# Nanobody mutations against a gamma carbonic anhydrase family protein

The target is a gamma carbonic anhydrase family protein from Actinomycetota.

Target sequence: MTEDLATIVGRGCTIGHLAHLEGCTVEDEALVGTGSIVLHEAVIGARALVGAGAVVPGRMHVPPGSMALGTPAKIREGVDTDPLILPGVKTYISRGRTFREQMRRID

Starting nanobody, numbered sequentially along the chain: QVQLVESGGGLVQAGGSLRLSCAASGFTFGPEITAWYRQAPGKEREWVAAINLLTDRTKYADSVKGRFTISRDNAKNTVYLQMNSLKPEDTAVYYCYVLNNGEYWGQGTQVTVSA

Backbone model:
């Protein structure tokens, strides 16, 4: 059985080495840490930080400007992430089909 | 177990330089973001500089731009803060912060800049 889910990555994100993005949405300027896993239909909010090795469960919504740490990830709010946001190179990592008709730039 | 060890603090006259080091060990994956914060007596801890170790991009607080440089030595898992043209208002305890699989803080190193 084969199922393709689009992964959508916004502008200015940093996607760490060996990060695995499975049909999720990563909003602008977020960081997805090395070796992390972001599962189906999860949303990583703008300027949010996913810790190295974290596992973000399916359908989890990580609020903008927050952190998701651990396995399974827990959301940590109340931390000022703005000083730590260092815009990265935009990267598309697809485990499923690419949405050609839906790949409009958000900017 | 994760350890962060800061060093390089001390007493220096205004206009002088110091180089702080933050040596990191015990991470399964290398550090991703390292930052320096500082806290002067009676003030809140404030951010100073950060480096994204995945991209080598850096960011500085306005108060230190052009005077401080953050850099790294991957072979030693060490991040440096080169502080030039030091001013008395730079006097503070400087803390290394690492964001990786969690948040980690060093013990702090004192920097004192005399007039």
């Amino acid at each position: 059985m084969t199922e393709d889910l689009a992964t959508i990555v916004g502008r200015g994100c940093t996607i760490g080495h060996l990060a695995h993005l499975e049909g999720c949405t990563v909003e602008d300027e977020a960081l997805v840490g090395t070796g992390s896993i972001v599962l189906h239909e999860a949303v990583i909010g703008a300027r949010a930080l996913v810790g190295a090795g974290a596992v973000v469960p399916g359908r989890m919504h990580v609020p903008p400007g927050s952190m998701a740490l651990g396995t399974p990830a827990k959301i940590r709010e109340g931390v000022d992430t703005d000083p730590l946001i260092l815009p990265g190179v935009k990267t598309y990592i697809s485990r499923g089909r690419t949405f050609r008709e839906q790949m409009r730039r958000i900017d | 177990q994760v350890q962060l060890v800061e060093s390089g603090g001390g007493l220096v006259q205004a206009g002088g330089s110091l180089r702080l080091s933050c040596a990191a060990s015990g991470f399964t994956f290398g550090p991703e973001i390292t930052a320096w914060y500082r806290q002067a007596p009676g003030k809140e801890r404030e951010w100073v500089a950060a480096i994204n170790l995945l991209t080598d991009r850096t960011k500085y607080a306005d108060s230190v731009k052009g005077r401080f440089t953050i850099s790294r030595d991957n072979a030693k898992n060490t991040v440096y803060l080169q502080m030039n043209s030091l001013k008395p208002e730079d006097t503070a305890v400087y803390y290394c912060y690492v964001l990786n699989n969690g948040e980690y803080w060093g013990q702090g190193t004192q920097v004192t800049v005399s007039a």

All structures and binding effects here are computed rather than measured, and they may be mistaken.

## E32D

Binder E32, in CDR1, lies against target G33, T34 and A52 and hydrogen-bonds to T34, including its backbone. The mutation keeps the charge but shortens the side chain by one carbon.

Predicted binding is stronger, and E32D becomes the running best. D32 has no lasting target contact in this model. Binder P31 and L54 now meet target T34, and binder L99 reaches target L69, while binder F29, I33 and L54 give up target T34, L31 and T14, respectively. The shorter side chain may let the surrounding loops settle more comfortably.

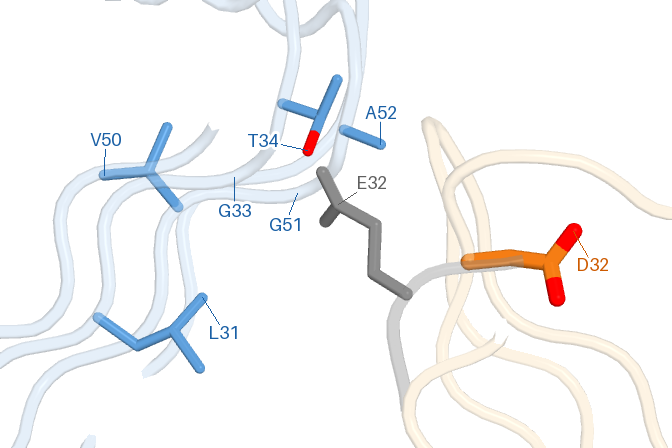
E32D near target G33, T34 and A52, with the old side chain in gray, the new one in orange and target residues in blue. Here and below, any dashes link polar atoms that lie close in one sampled model; a bond that most other predictions lack is treated as absent in the text.

## L54I

Binder L54, in CDR2, rests on target T34. Isoleucine is the same size but branches closer to the backbone.

The variant ranks about level with the running best and is not kept. I54 only grazes target T14, G16, L31, G33 and T34, while binder R57 gains contact with target L86. Either hydrophobic shape appears acceptable here.

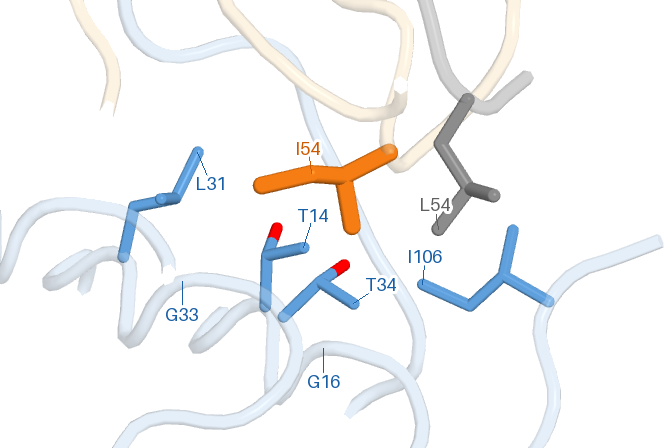
L54I near target T14, G16 and T34, with the old binder laid onto the new pose.

## Y97I

Binder Y97, at the base of CDR3, lies against L84 in a target helix. Isoleucine replaces its ring with a shorter aliphatic group.

Predicted binding is much weaker. I97 makes no steady target contact, and binder N101 loses its hydrogen bonds to the backbone of target G53 and G70, although binder I33 regains target L31. Isoleucine probably cannot reach L84, and the disturbance seems to spread along CDR3.

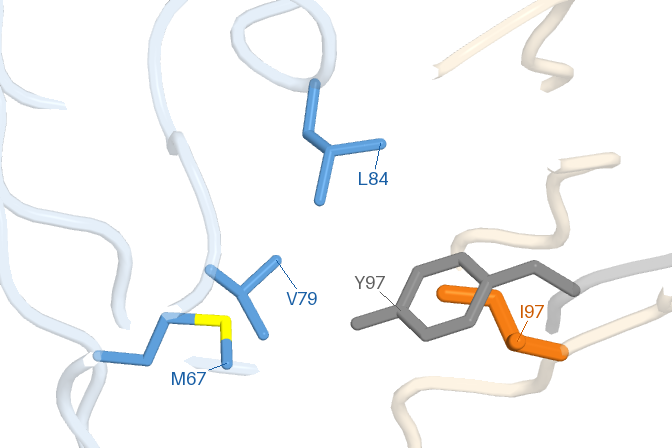
Y97I with target M67, V79 and L84.

## K59L and N101Y

Binder K59, in CDR2, touches target L86. Binder N101, in CDR3, sits against target G70 and hydrogen-bonds to target T71 and the backbone of A52, G53 and G70. Both become more hydrophobic.

The calculation strongly disfavors the pair. It finds no reliable placement for the nanobody, so new contacts cannot be read. Disrupting the N101 hydrogen bonds is a plausible cause, but this variant cannot separate the mutations.

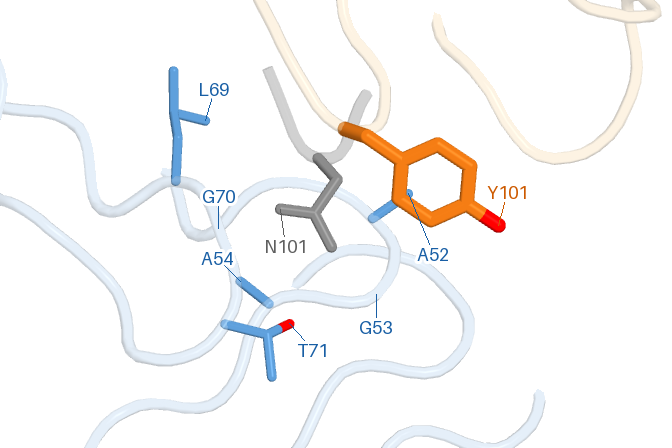
N101Y with target A52, G53, G70 and T71.

## T58Y

Binder T58, in CDR2, has no lasting contact with the target. Tyrosine adds a large ring.

Predicted binding is essentially unchanged, and T58 stays. Y58 merely brushes target L86. Binder D32 hydrogen-bonds to target T34 and binder F29 meets target G53, but binder P31 and L54 leave T34, and binder N101 loses a bond to target G70. The ring seems too peripheral to add much.

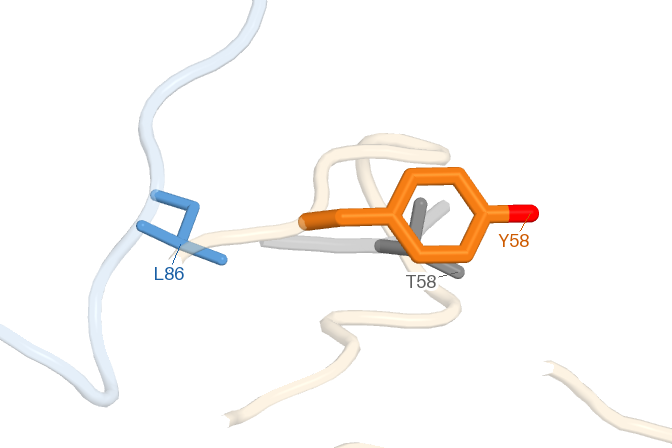
T58Y beside target L86.

## N101V

Binder N101, with its hydrogen bonds to target A52, G53, G70 and T71, is replaced by a nonpolar residue of similar size.

This variant ranks worse. V101 only skims target A52, L69 and G70, and binder L54 loses target T34. Valine has no amide to offer the exposed backbone of these target loops, which likely explains the decline.

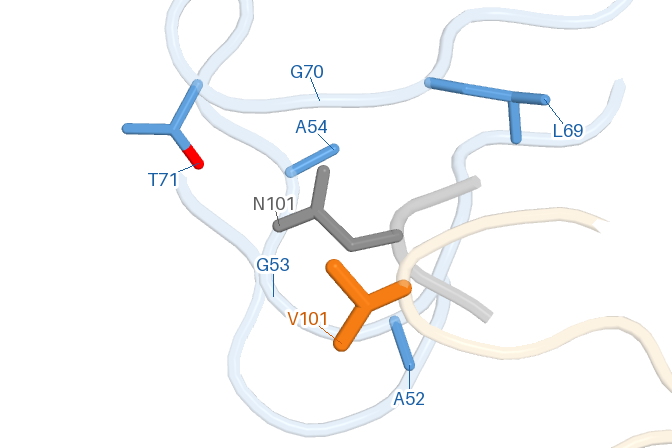
N101V with target A52, G53, L69 and G70.

## N101Y

Tyrosine now replaces binder N101 on its own, at the same site between target A52, G53, G70 and T71.

Predicted binding drops sharply. Y101 leans on target G53 with none of the former hydrogen bonds. Binder E103 loses target L69, while binder L54 picks up target G16. The ring is probably too bulky for this polar niche, and it could account for the earlier result with K59L, whose own effect remains unknown.

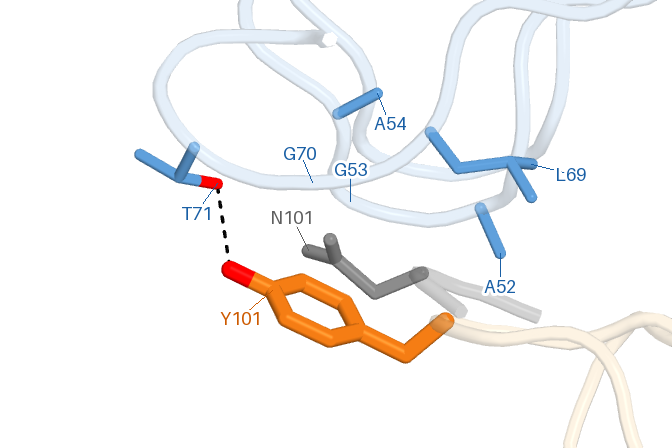
N101Y with target A52, G53, G70 and T71.

## N101W

Tryptophan, larger still but carrying a hydrogen-bond donor, replaces binder N101 and its links to target A52, G53, G70 and T71.

It ranks far below the running best. W101 contacts only target G53, while binder R57 gains target L86 and binder L54 loses target T34. All the substitutions here forfeit the hydrogen bonds, and the aromatics fare worst, suggesting that both polarity and compactness matter.

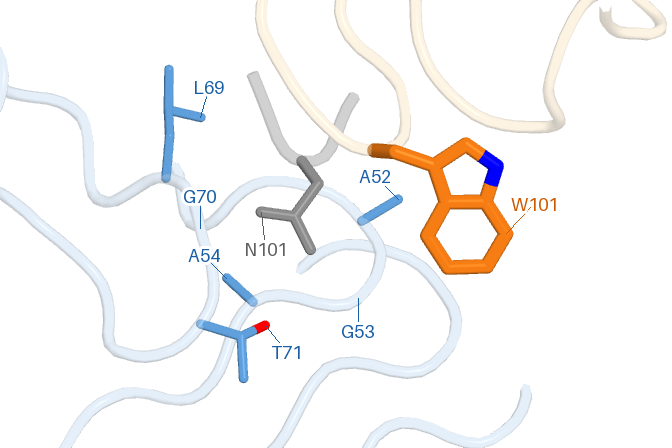
N101W with target A52, G53, G70 and T71.

## Y97I and E103V

Binder Y97 contacts target L84, while binder E103, in CDR3, touches target L69 and forms a salt bridge with target R76. The mutations remove both the ring and the charge.

Predicted binding is far weaker, and the modelled arrangement is too uncertain to interpret. Y97I alone already causes a large decline, so the cost of removing the salt bridge cannot be judged.

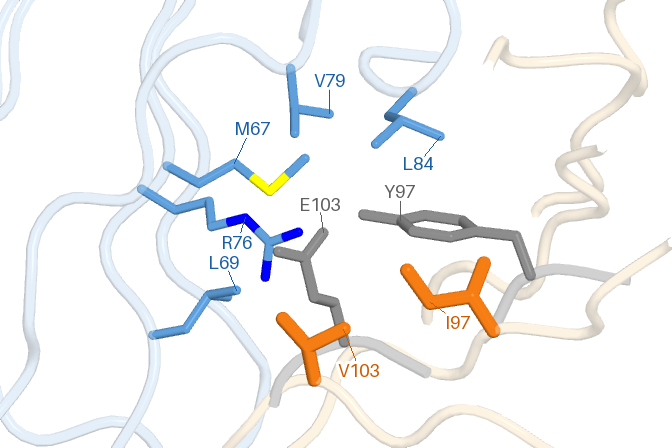
E103V and Y97I with target M67, L69, R76 and L84.

## T58L and Y97V

Binder T58 makes no steady target contact, and binder Y97 rests on target L84. Both become aliphatic residues.

This pair is heavily disfavored, with no dependable model of the complex. Valine is even shorter than isoleucine, making position 97 the likelier cause, but neither mutation is tested alone.

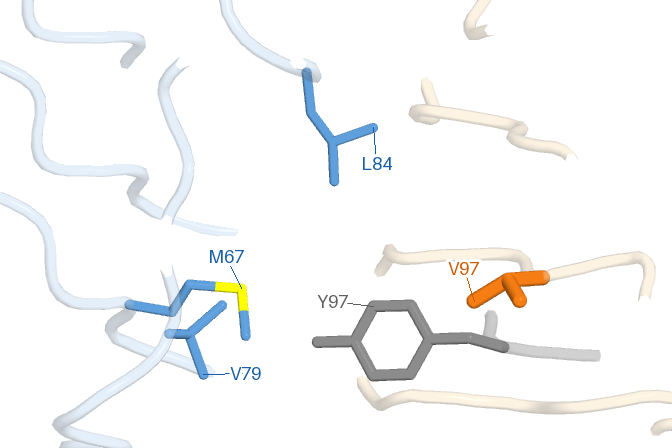
Y97V with target M67, V79 and L84.

## Y97W

The binder ring that meets target L84 is enlarged from tyrosine to tryptophan.

The ranking hardly moves, and Y97 is retained. W97 preserves the L84 contact, though binder I33 loses it. At target T34, binder F29 and D32 take over from P31 and L54. A large aromatic side chain apparently supplies the necessary reach, with no benefit from extra bulk.

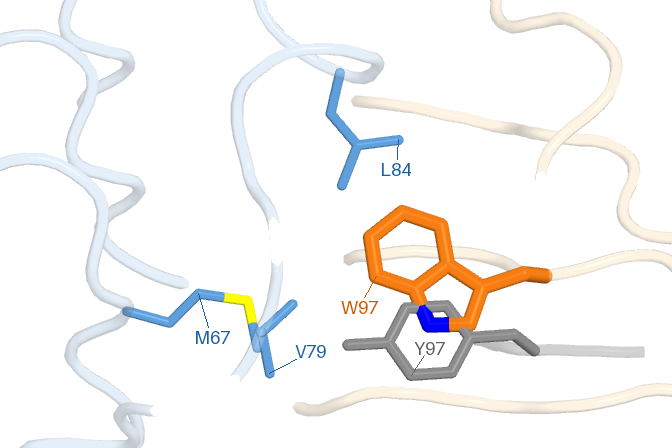
Y97W with target M67, V79 and L84.

## N100S

Binder N100, in CDR3, forms a backbone-to-backbone hydrogen bond with target A52. Serine is smaller and still polar.

The calculation favors the variant, so N100S joins E32D in the running best. S100 keeps the backbone bond. Binder D32 hydrogen-bonds to target T34 and binder I33 touches target L31, while binder P31 and L54 leave T34 and binder L99 leaves target L69. A smaller side chain may ease the fit, although similar shifts around T34 also occur in variants that bring no gain.

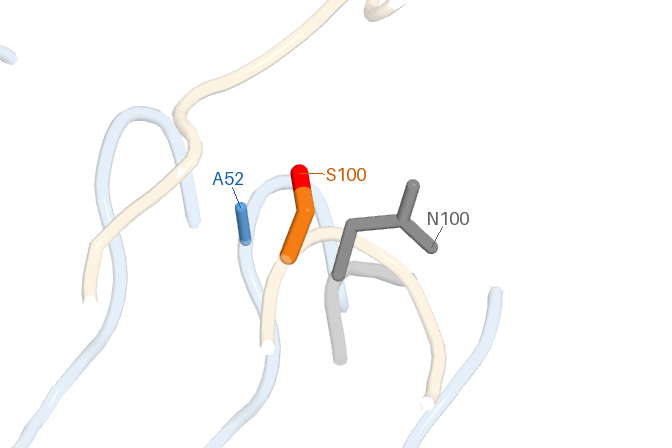
N100S beside target A52.

## G30S

Binder G30, in CDR1, only lightly touches target T34 and A52. Serine adds a small polar side chain.

Predicted binding strengthens, and G30S is carried forward. S30 just grazes T34, and binder E103 loses some close contact with target R76. These contacts do not explain the gain, though replacing glycine might steady the loop.

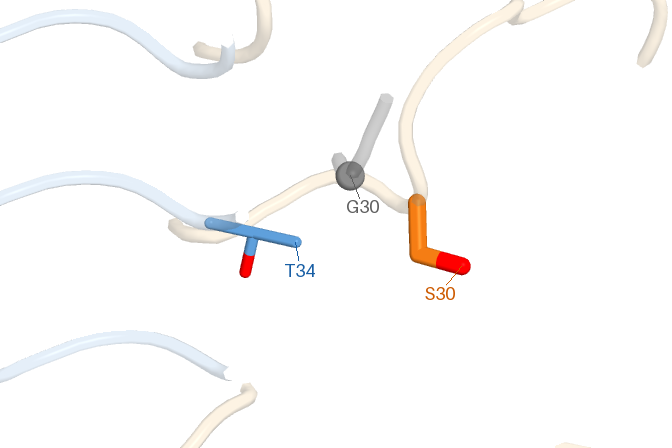
G30S beside target T34.

## Y97N

Binder Y97, still against target L84, is exchanged for a small polar residue.

The variant ranks worse. N97 hardly reaches L84, binder K59 loses a hydrogen bond to the backbone of target I85, and binder E103 loses target M67. This again suggests a need for a large ring, although the contacts do not show why asparagine costs less than isoleucine.

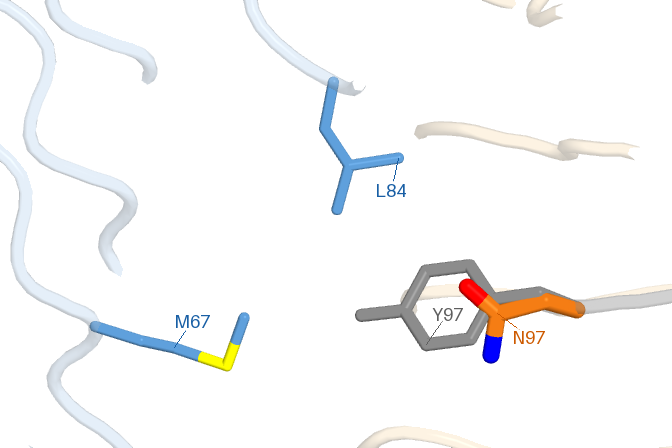
Y97N with target M67 and L84.

## F29H and L54I

Binder F29, in CDR1, lies over target A52 and G53, and binder L54 now contacts target T14, G16 and H17. One becomes a smaller, more polar ring and the other changes its branching.

Together they rank better, and both enter the running best. H29 keeps A52 and G53, while I54 keeps T14 and G16 but not H17. Histidine may suit the exposed target backbone. L54I made little difference earlier, but on another background, so neither mutation can take the credit alone.

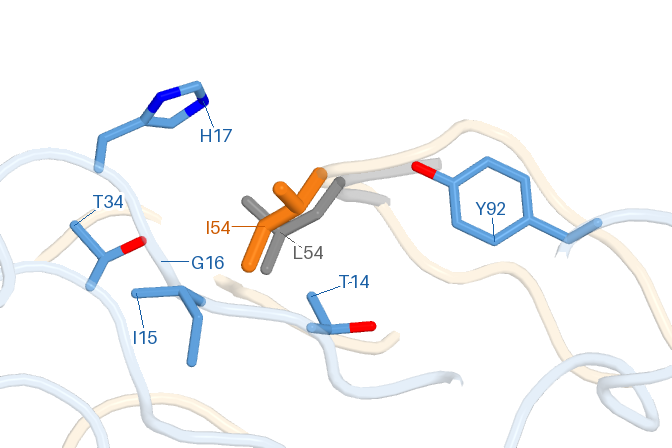
L54I with target T14, G16 and H17.

## D32Y

Binder D32 sits against target G33 and T34 and hydrogen-bonds to T34, including its backbone. Tyrosine is much larger and uncharged.

Predicted binding is much weaker. Y32 touches target L31, G33, G51 and A52 and bonds to the backbone of target V50, but abandons T34. Binder H29, A50 and I54 lose target G53, L86 and G16, respectively. The ring seems to win its own contacts by displacing other parts of the nanobody.

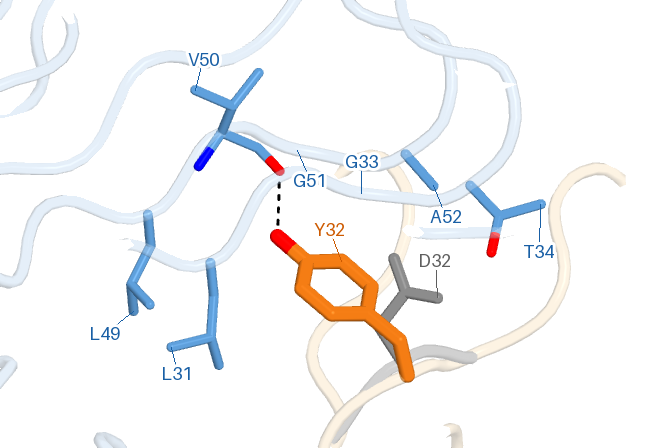
D32Y with target L31, G33, T34, V50 and A52.

## T55L

Binder T55, in CDR2, makes only glancing contact with target T14. Leucine is longer and nonpolar.

The calculation disfavors it. L55 settles against target T14 and V89, but binder H29 loses target G53 and binder A50 loses target L86. Added bulk at this edge may shift the nanobody away from more useful contacts.

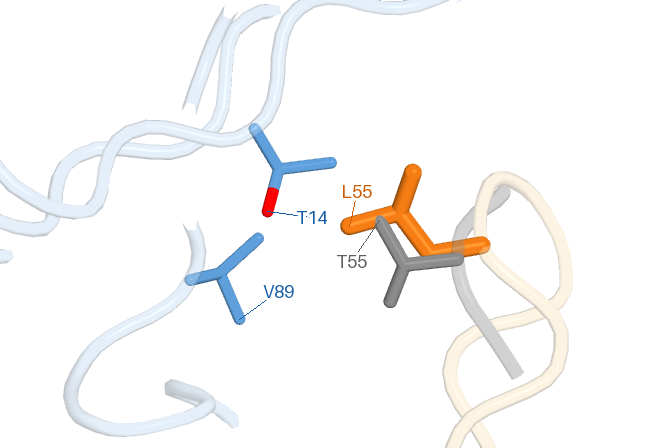
T55L with target T14 and V89.

## S100R

Binder S100 pairs through its backbone with target A52. Arginine introduces a long, positively charged side chain.

This variant ranks far worse. The backbone bond survives, but binder H29 loses target A52 and G53, and binder A50 loses target L86. Arginine may crowd the neighboring CDR1, consistent with serine outranking asparagine here.

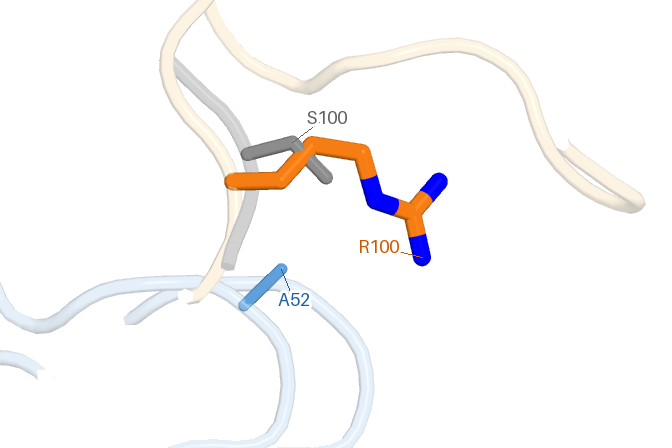
S100R beside target A52.

## The overall best design

The best design carries F29H, G30S, E32D, L54I and N100S. It ranks far better than the starting nanobody, and its interface is predicted with confidence.

Final sequence: QVQLVESGGGLVQAGGSLRLSCAASGFTHSPDITAWYRQAPGKEREWVAAINLITDRTKYADSVKGRFTISRDNAKNTVYLQMNSLKPEDTAVYYCYVLSNGEYWGQGTQVTVSA

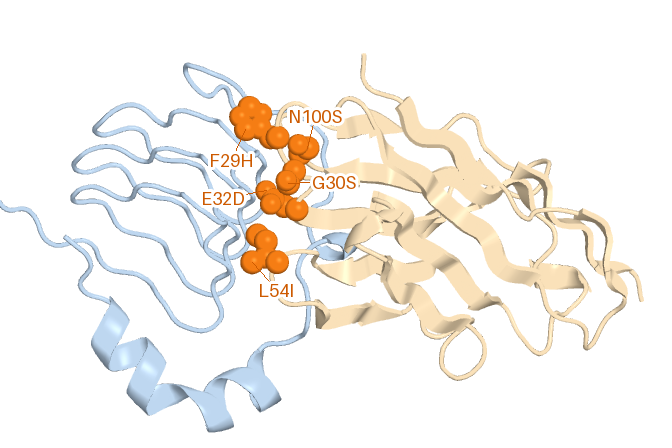
The final complex, with the target in pale blue, the binder in pale orange and side chains that differ from the start as orange spheres.

## What this target wants from a binder

The predictions favor compact polar residues against the target's glycine-rich loops. Binder D32 hydrogen-bonds to target T34, S100 pairs with the backbone of target A52, and S30 is preferred to glycine. Asparagine outranks every replacement tried at binder position 101, although its bonds around target G53 and G70 are not among the final model's steady contacts. Binder H29 covers target A52 and G53, and position 54 accepts leucine or isoleucine near target T14 and G16.

On the hydrophobic side, the calculation favors tyrosine or tryptophan at binder position 97, against target L84. Binder I33 also meets L84, W47 meets target P83, and L99 meets target L49 and M67. Binder A50, N52, R57 and K59 surround target L86. K59 also bonds to the backbone of target D82 and I85, despite lying near the like charge of target R47, and binder E103 forms a salt bridge with target R76. These supporting contacts are modelled, but none is tested by a single mutation.

The predictions argue against shrinking binder position 97, making 101 hydrophobic, or adding bulk at 32, 55, 100 or 101. Extra contacts at one residue can coincide with weaker predicted binding when contacts elsewhere are lost.